Biochemist: What are the two sequences?

Structural biologist: The target is a VapC family toxin from a type II toxin-antitoxin system of Cytophagales: MAAGYLSDTNTLIDYLSEKYPTQALEWLDGIYETEAAISVINQIEALGFNFENPEEEQKCLQFVDASVIYPLDDEVVSRTIQLRKQVKIKLPDAIVAATALVHDLQLISRNTADFNKISGLVVINPYELPQS

The starting binder is a nanobody, numbered sequentially along its chain: QVQLVETGGGLVQPGGSLKLSCAASGSLRLLPIVGWYRQAPGKQRELVATMLGNIVIDSEDSVKGRFTISRDNAKNTVYLQMNSLKPEDTAVYYCNARHLVRSSIQYWGQGTQVTVSS

Backbone model:
């Protein structure tokens, strides 16, 4: 069974604005065709972003509407508490990491430095995908 | 990959109604920009109506009030309700679905003929 993916807020924004290289965009196209998944934290951050272009805001709304959104439930809360005792990490990032760990998801994020401290978390940066 | 198939065209008298359907063979989840276009003989393909998600975002002035675009996400189908049809509505009607992000990714149906004549 193929592992699932969780996208953080920056991944969502970079994908929607096509900032990634073509190869990364195509890789994400395939993932998102199957399932786009985010944490409720990423929903809040993305939709709370002040978009200068209303069209970009509508794209974000439609993407979030098409996504599976993982809640901040008791299991994620417990794991977040454990993570914050183990590593120095900001609360929103800790919740996102905990969500990925609880649900056995690979985290898609460009912020690998913050997440690489976390044992058992697989982090994939679309900007750093292997060539071909 | 998505394939789009239009149905519901045909011959109708002026003032009549038709409902066009566009069935998708794949997921429209990330193709939320859906629309209907038409091409009359000797003319370029022109927009009829588009929607983003469930919100109508554009509609050609000559069809406003007469044509209604809608969708049924459970059936993976897009509709065009055409009322008060006029001879100038005669055209091949095409369904289109466009990717939310990747503007070059879009799909067209093969079209369905609508003929409005006595």
């Amino acid at each position: 069974m193929a592992a699932g993916y969780l996208s953080d807020t920056n991944t969502l924004i970079d994908y929607l604005s096509e900032k990634y290289p073509t190869q990364a965009l195509e890789w994400l196209d395939g993932i998102y065709e199957t399932e786009a998944a985010i944490s409720v934290i990423n929903q809040i951050e993305a939709l709370g972003f002040n978009f200068e272009n209303p069209e970009e805001e509508q794209k974000c709304l439609q993407f979030v509407d098409a996504s599976v959104i993982y809640p901040l439930d008791d299991e994620v809360v417990s794991r977040t508490i454990q993570l914050r005792k183990q590593v120095k990490i900001k609360l929103p990032d800790a919740i996102v990491a905990a969500t990925a760990l609880v649900h056995d998801l690979q985290l898609i994020s460009r912020n690998t430095a913050d997440f690489n401290k976390i044992s058992g978390l697989v982090v994939i940066n679309p900007y750093e995908l292997p060539q071909s | 990959q998505v394939q789009l198939v239009e149905t519901g065209g045909g011959l109708v008298q002026p003032g009549g109604s038709l409902k066009l359907s566009c069935a998708a063979s794949g997921s429209l989840r990330l193709l939320p920009i859906v629309g209907w276009y038409r091409q009359a003989p000797g003319k370029q393909r022109e927009l009829v109506a588009t929607m983003l998600g469930n919100i109508v975002i554009d509609s050609e002035d000559s069809v406003k009030g007469r044509f209604t675009i809608s969708r049924d996400n459970a059936k993976n189908t897009v509709y065009l309700q055409m009322n008060s049809l006029k001879p100038e509505d005669t055209a091949v009607y095409y369904c289109n679905a466009r990717h939310l992000v990747r503007s070059s990714i879009q799909y067209w149906g093969q079209g369905t003929q609508v003929t409005v004549s006595s």

Biochemist: Where is the site?

Structural biologist: It is mostly helical, covering target Y15, L16, L25, E26, D29, Y32 to T34, E55, Q58, K59, Q62, F63 and A66, plus loop residues E18 and E35 and strand residue A36. All structures and binding effects here come from prediction, not laboratory measurement. Each variant is built on and compared with the best design so far, the template. Initially that is the starting nanobody, which has no reliable pose.

Biochemist: True or false: I55V, in the binder's CDR2, would favor binding.

Structural biologist: False; predicted binding is about the same. Valine is one carbon smaller, but neither version docks convincingly, so the template stays.

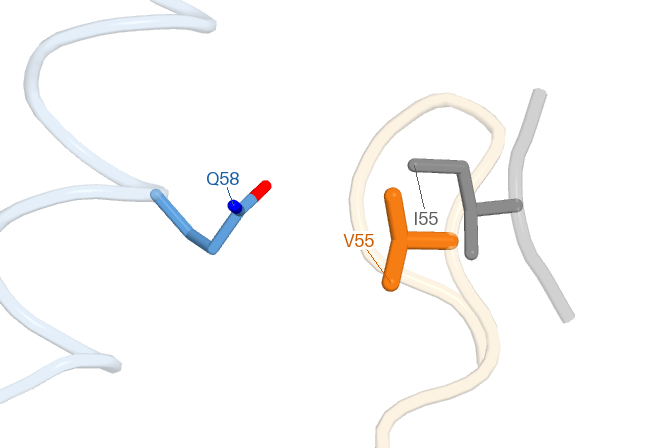
Binder I55V near target Q58, with the old side chain gray, the new one orange and target residues blue. In every panel, a dashed line is a polar contact in that particular model; some don't hold up in repeat predictions, and the text doesn't count them.

Biochemist: How should I105T, in CDR3, rank against the template?

Structural biologist: Below it, by prediction. A hydrophobic side chain becomes smaller and polar, but without a trustworthy pose, contacts cannot explain the drop.

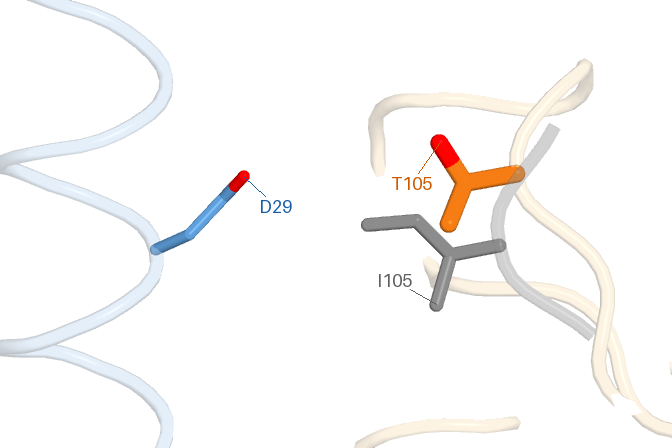
Binder I105T near target D29.

Biochemist: If we swap in R29F, in CDR1, does the binder hold on differently?

Structural biologist: Yes, it is predicted to lose hold. Phenylalanine removes arginine's charge and hydrogen-bond donors, though the placement is too uncertain to identify a lost partner.

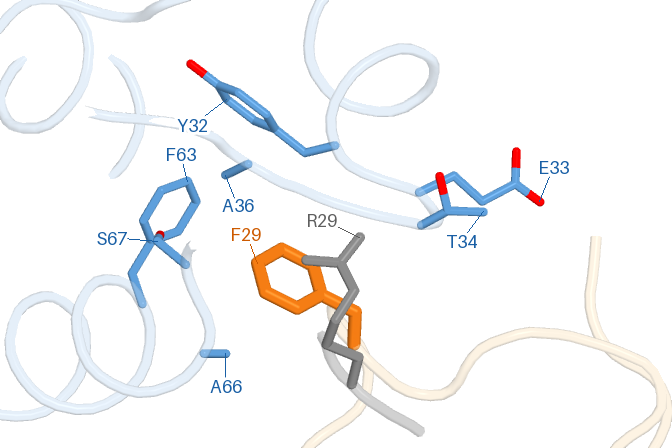
Binder R29F with target Y32, E33, F63 and A66.

Biochemist: Is it less sticky with R29Y in CDR1, L52M and G53T in CDR2, and V101A in CDR3?

Structural biologist: Yes, less sticky in the model. The pose is still unresolved, and no single replacement can be blamed.

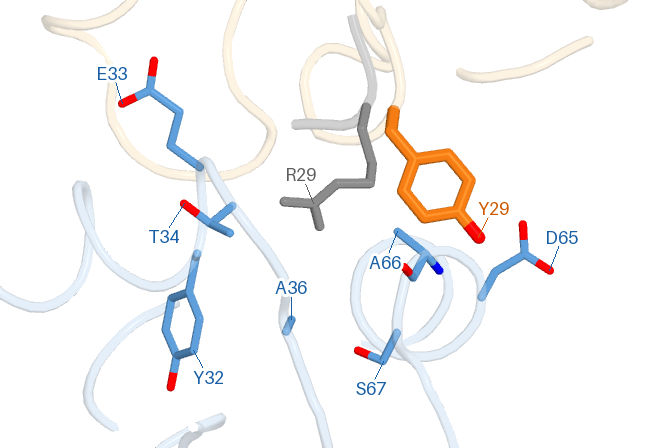
Binder R29Y with target Y32, E33, T34 and A66.

Biochemist: I'm deciding whether to order N54D, in CDR2. Better or worse?

Structural biologist: Far better, as predicted, and it becomes the template. A confident pose appears, yet binder D54 has no stable contact with the target. The added negative charge may influence the loop's shape, but the contacts don't explain the gain.

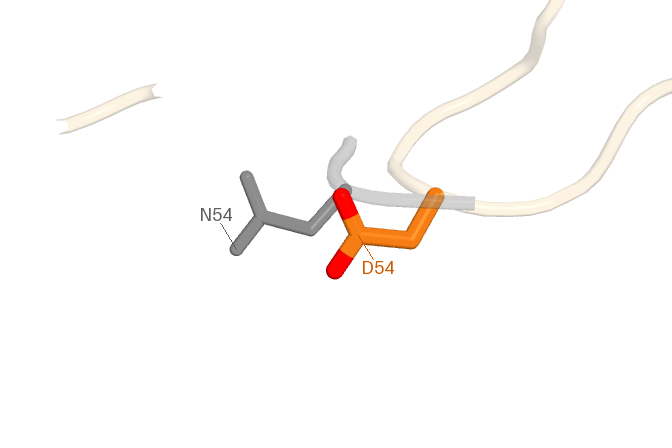
Binder N54D, with no target residue close enough to draw.

Biochemist: So if I introduce L52D, G53A, L100I and I105Y, does binding go down?

Structural biologist: Yes, predicted binding drops sharply, and the pose becomes uncertain. In the template, CDR2's L52 rests against target Q58 and Q62, and CDR3's L100 against K59, Q62 and F63. Binder G53 only grazes Q62, and I105 grazes target D29. Charging one packing leucine and reshaping the other could both be costly, but their effects aren't separated.

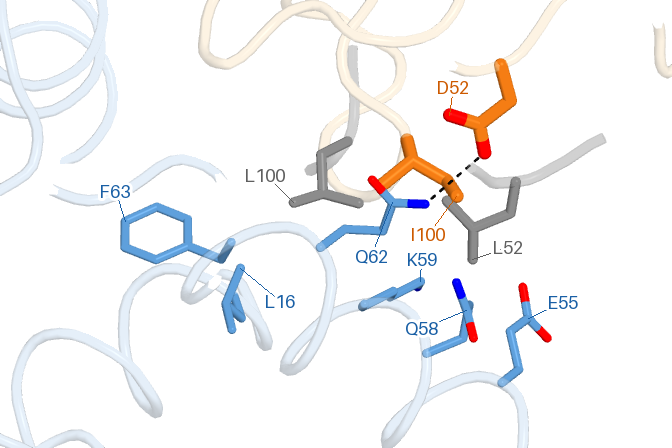
Binder L100I and L52D with target Q58, K59, Q62 and F63.

Biochemist: True or false: G53L, I55T and I57V in CDR2, together with L100N, would favor binding.

Structural biologist: False; they are predicted to disfavor it strongly, leaving no dependable pose. Binder G53, I55 and I57 only brush target Q62, Q58 and E55, respectively, in the template. L100 packs more substantially, so polar asparagine there is a suspect, though unproven.

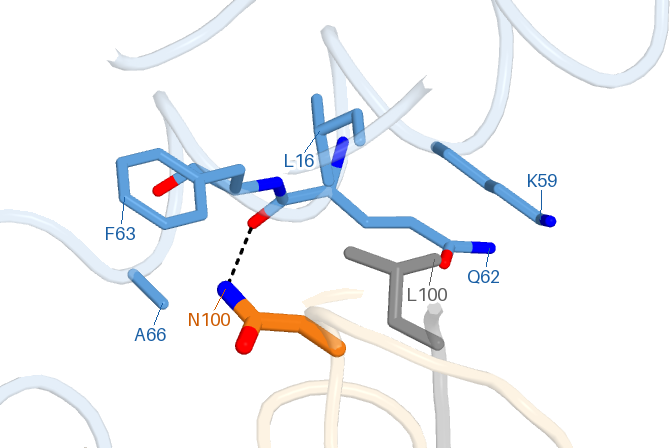
Binder L100N with target L16, K59, Q62 and F63.

Biochemist: How should the variant with P32A in CDR1, L52I, I55V and CDR3's S103N rank?

Structural biologist: Above the template in the prediction, so all four carry forward. Binder A32 packs against target Q62, and V55 against Q58, where their predecessors made glancing contact. Binder position 52 shifts from Q58 and Q62 to E55, Q58 and K59. Position 103 has no lasting contact before or after, and binder R29 stops packing on target A66. Snugger packing along the helix may account for the gain, but no replacement earns individual credit.

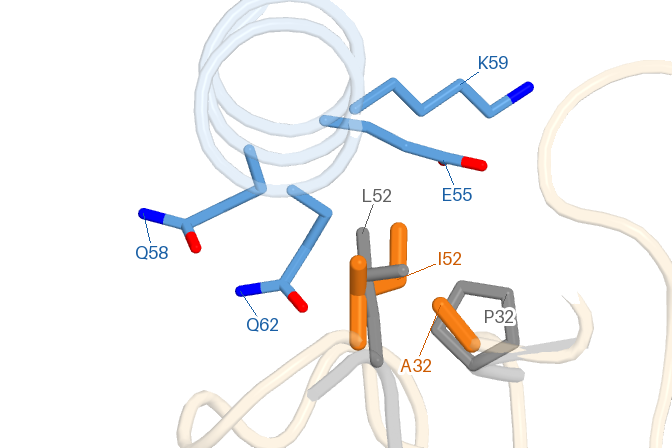
Binder L52I and P32A with target E55, Q58, K59 and Q62.

Biochemist: If we swap in V55S, does the hold change?

Structural biologist: Yes, the modelled hold weakens. Valine lies against target Q58, whereas the smaller, polar serine finds no steady partner. The pose shifts: binder L31 gains target F63, but I52 leaves Q58, and R29 loses its hydrogen bonds to the backbone of target Y32 and A66. Valine's nonpolar bulk probably helps seat CDR2.

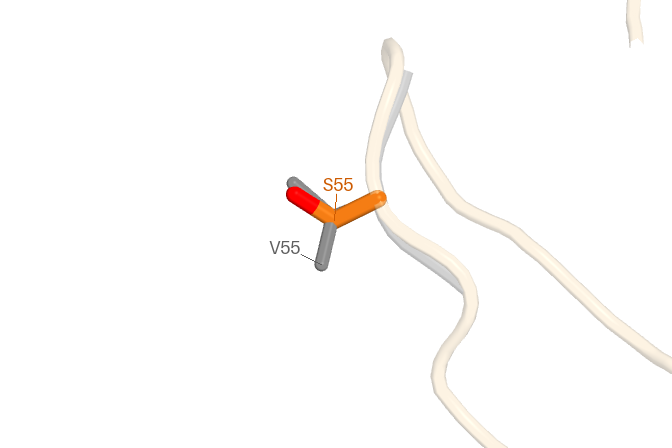
Binder V55S, with the old binder laid onto the new pose and no target residue close enough to draw.

Biochemist: Is it less sticky with I52A, I57V, L100Y and CDR3's R102A?

Structural biologist: Yes, far less by prediction, with no credible pose. All four alter contact residues. In the template, binder I52 packs along target E55, Q58 and K59, I57 on E55, and L100 on K59, Q62 and F63. Binder R102 lies against target L25 and D29 and forms salt bridges with E18 and D29, which alanine cannot do. The loss can't be apportioned among them.

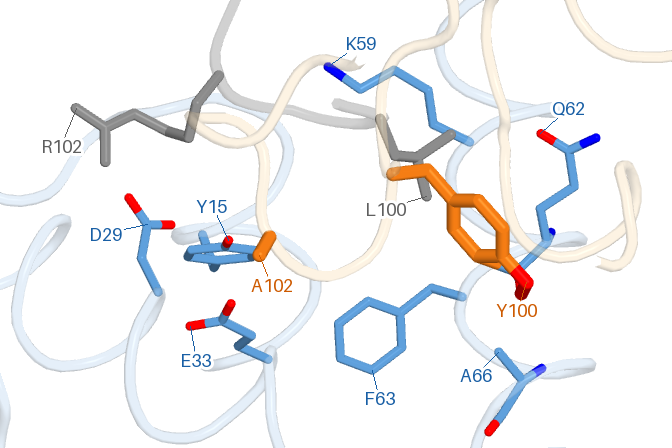
Binder L100Y and R102A with target Y15, D29, K59, Q62 and F63.

Biochemist: Suppose I order L30I, in CDR1. Better or worse?

Structural biologist: Far worse, the model says. Leucine packs on target F63, while isoleucine lands on T34, E35 and A36 in a shifted pose. Binder L31 picks up target Y32 and F63, and I52 trades Q58 for A66, but R29 loses its hydrogen bonds to the Y32 and A66 backbone. The two side chains are isomers, so shape seems to matter: isoleucine branches closer to the backbone.

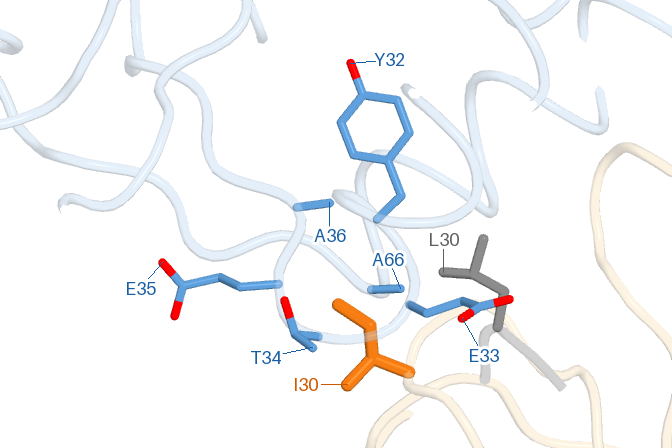
Binder L30I with target T34, E35 and A36, the old binder laid onto the new pose.

Biochemist: So if I introduce L100F, does binding go down?

Structural biologist: Yes, computed binding falls steeply, and the pose is no longer reliable. Leucine fits against target K59, Q62 and F63, where a rigid ring may be too bulky. Being hydrophobic is apparently not enough.

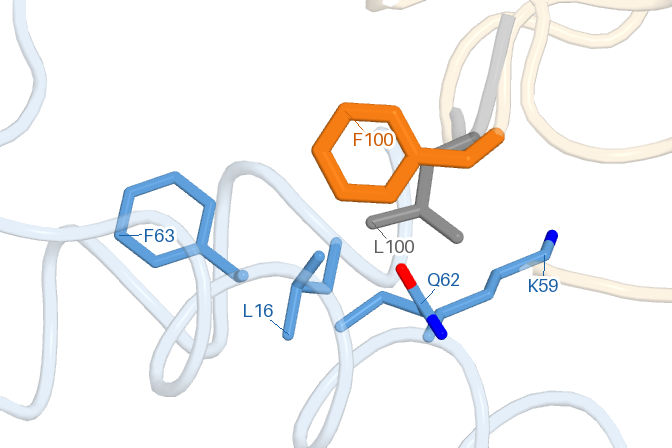
Binder L100F with target L16, K59, Q62 and F63.

Biochemist: True or false: L28K, in CDR1, would favor binding.

Structural biologist: True, as predicted, and this becomes the template. Leucine has no consistent partner, whereas lysine forms a salt bridge with target E33. Binder R29 also gains a backbone hydrogen bond to E33, although V101 loses its packing on target E18. Placing a positive charge beside an acid likely explains the gain.

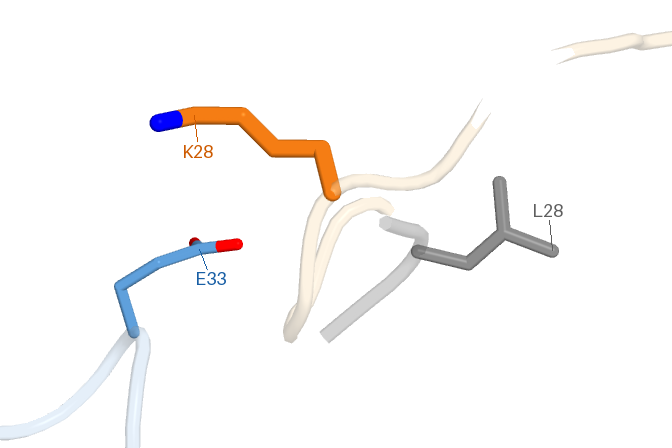
Binder L28K with target E33.

Biochemist: How should V101P rank?

Structural biologist: Far below the template, by prediction. Valine nestles against target Y15 and L16, and with proline no convincing pose remains. Proline restricts the backbone and removes its amide hydrogen, which may distort CDR3 between L100 and R102.

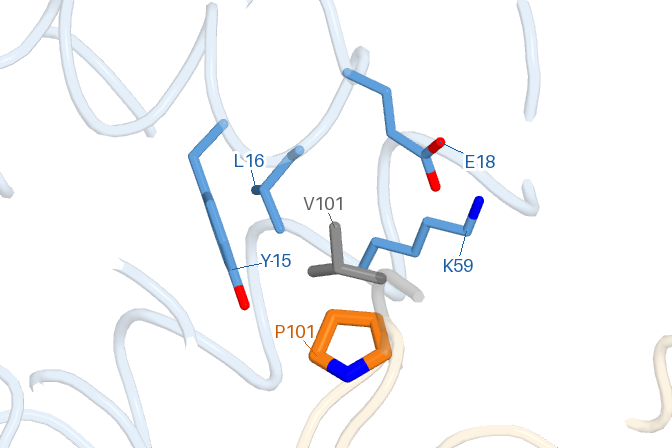
Binder V101P with target Y15, L16, E18 and K59.

Biochemist: If we swap in N103L, does it hold on differently?

Structural biologist: Yes, it is expected to lose hold. Asparagine just brushes target E18, and leucine makes no stable contact. Binder V101 regains E18, but I52 loses target K59 and I57 loses E55. A greasy side chain may suit this acidic edge poorly, though the local contacts don't explain the CDR2 losses.

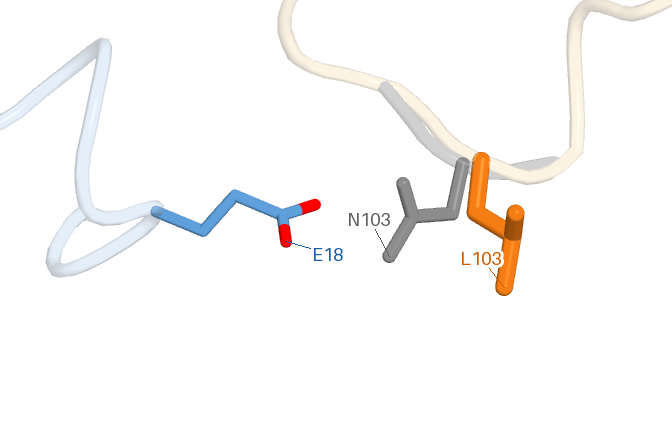
Binder N103L with target E18.

Biochemist: Does R29Y on its own make the binder less sticky?

Structural biologist: Yes, less sticky in the prediction. Arginine hydrogen-bonds to the backbone of target Y32 and A66, packs on E33, and bonds to E33 through its own backbone. Tyrosine packs against all three but makes none of those bonds. Packing seems a poor substitute, consistent with phenylalanine's earlier result.

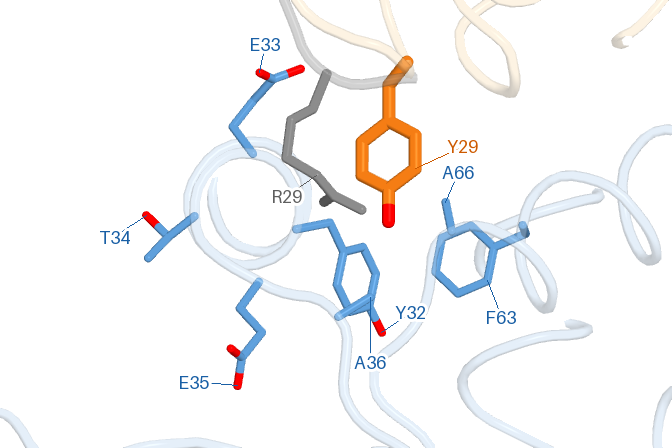
Binder R29Y with target Y32, E33, F63 and A66.

Biochemist: And if I order V101T, better or worse?

Structural biologist: Worse; predicted binding drops. Threonine keeps the packing on target Y15 and L16, but puts a hydroxyl where valine has a methyl, probably a poorer match for that nonpolar patch. Binder K28 also trades its salt bridge with target E33 for simple packing, while R29 gains a hydrogen bond to E33's backbone.

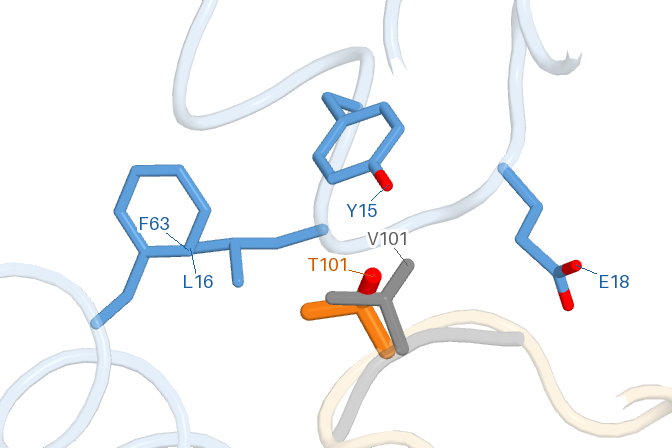
Binder V101T with target Y15, L16, E18 and F63.

Biochemist: Which design comes out best overall?

Structural biologist: The one carrying L28K, P32A, L52I, N54D, I55V and S103N. It has a confident modelled interface and is predicted to bind far better than the start: QVQLVETGGGLVQPGGSLKLSCAASGSKRLLAIVGWYRQAPGKQRELVATMIGDVVIDSEDSVKGRFTISRDNAKNTVYLQMNSLKPEDTAVYYCNARHLVRNSIQYWGQGTQVTVSS

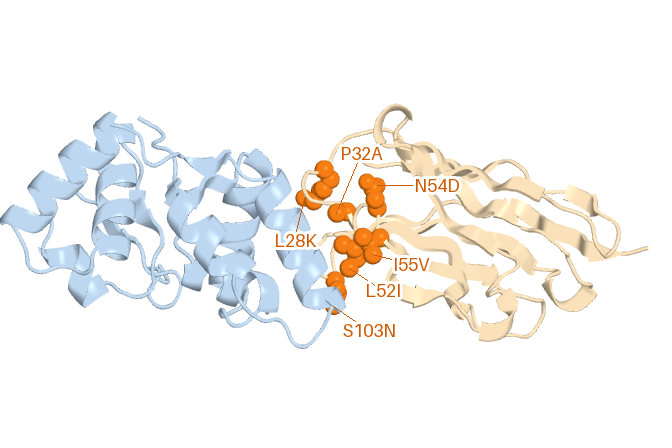
The final complex, with the target pale blue, the binder pale orange and side chains that differ from the start as orange spheres.

Biochemist: What does this target want from a binder?

Structural biologist: The predictions favor closely fitted aliphatic side chains, flanked by positive ones. Binder L30 and L100 meet target F63, with L100 also on K59 and Q62, and V101 covers Y15 and L16. In CDR2, I52 packs on target Q58, K59 and Q62, V55 on Q58, and I57 on E55.

Among the charges, binder K28 pairs with target E33, and R29 donates hydrogen bonds to the backbone of Y32 and A66. Binder R102 bridges target E18 and D29 while packing on Y15 and L25, though it is never replaced alone. Aspartate is favored at binder position 54 despite lacking a steady contact.

The predictions argue against aromatics at binder positions 29 and 100, isoleucine at 30, serine at 55, proline or threonine at 101, and leucine at 103.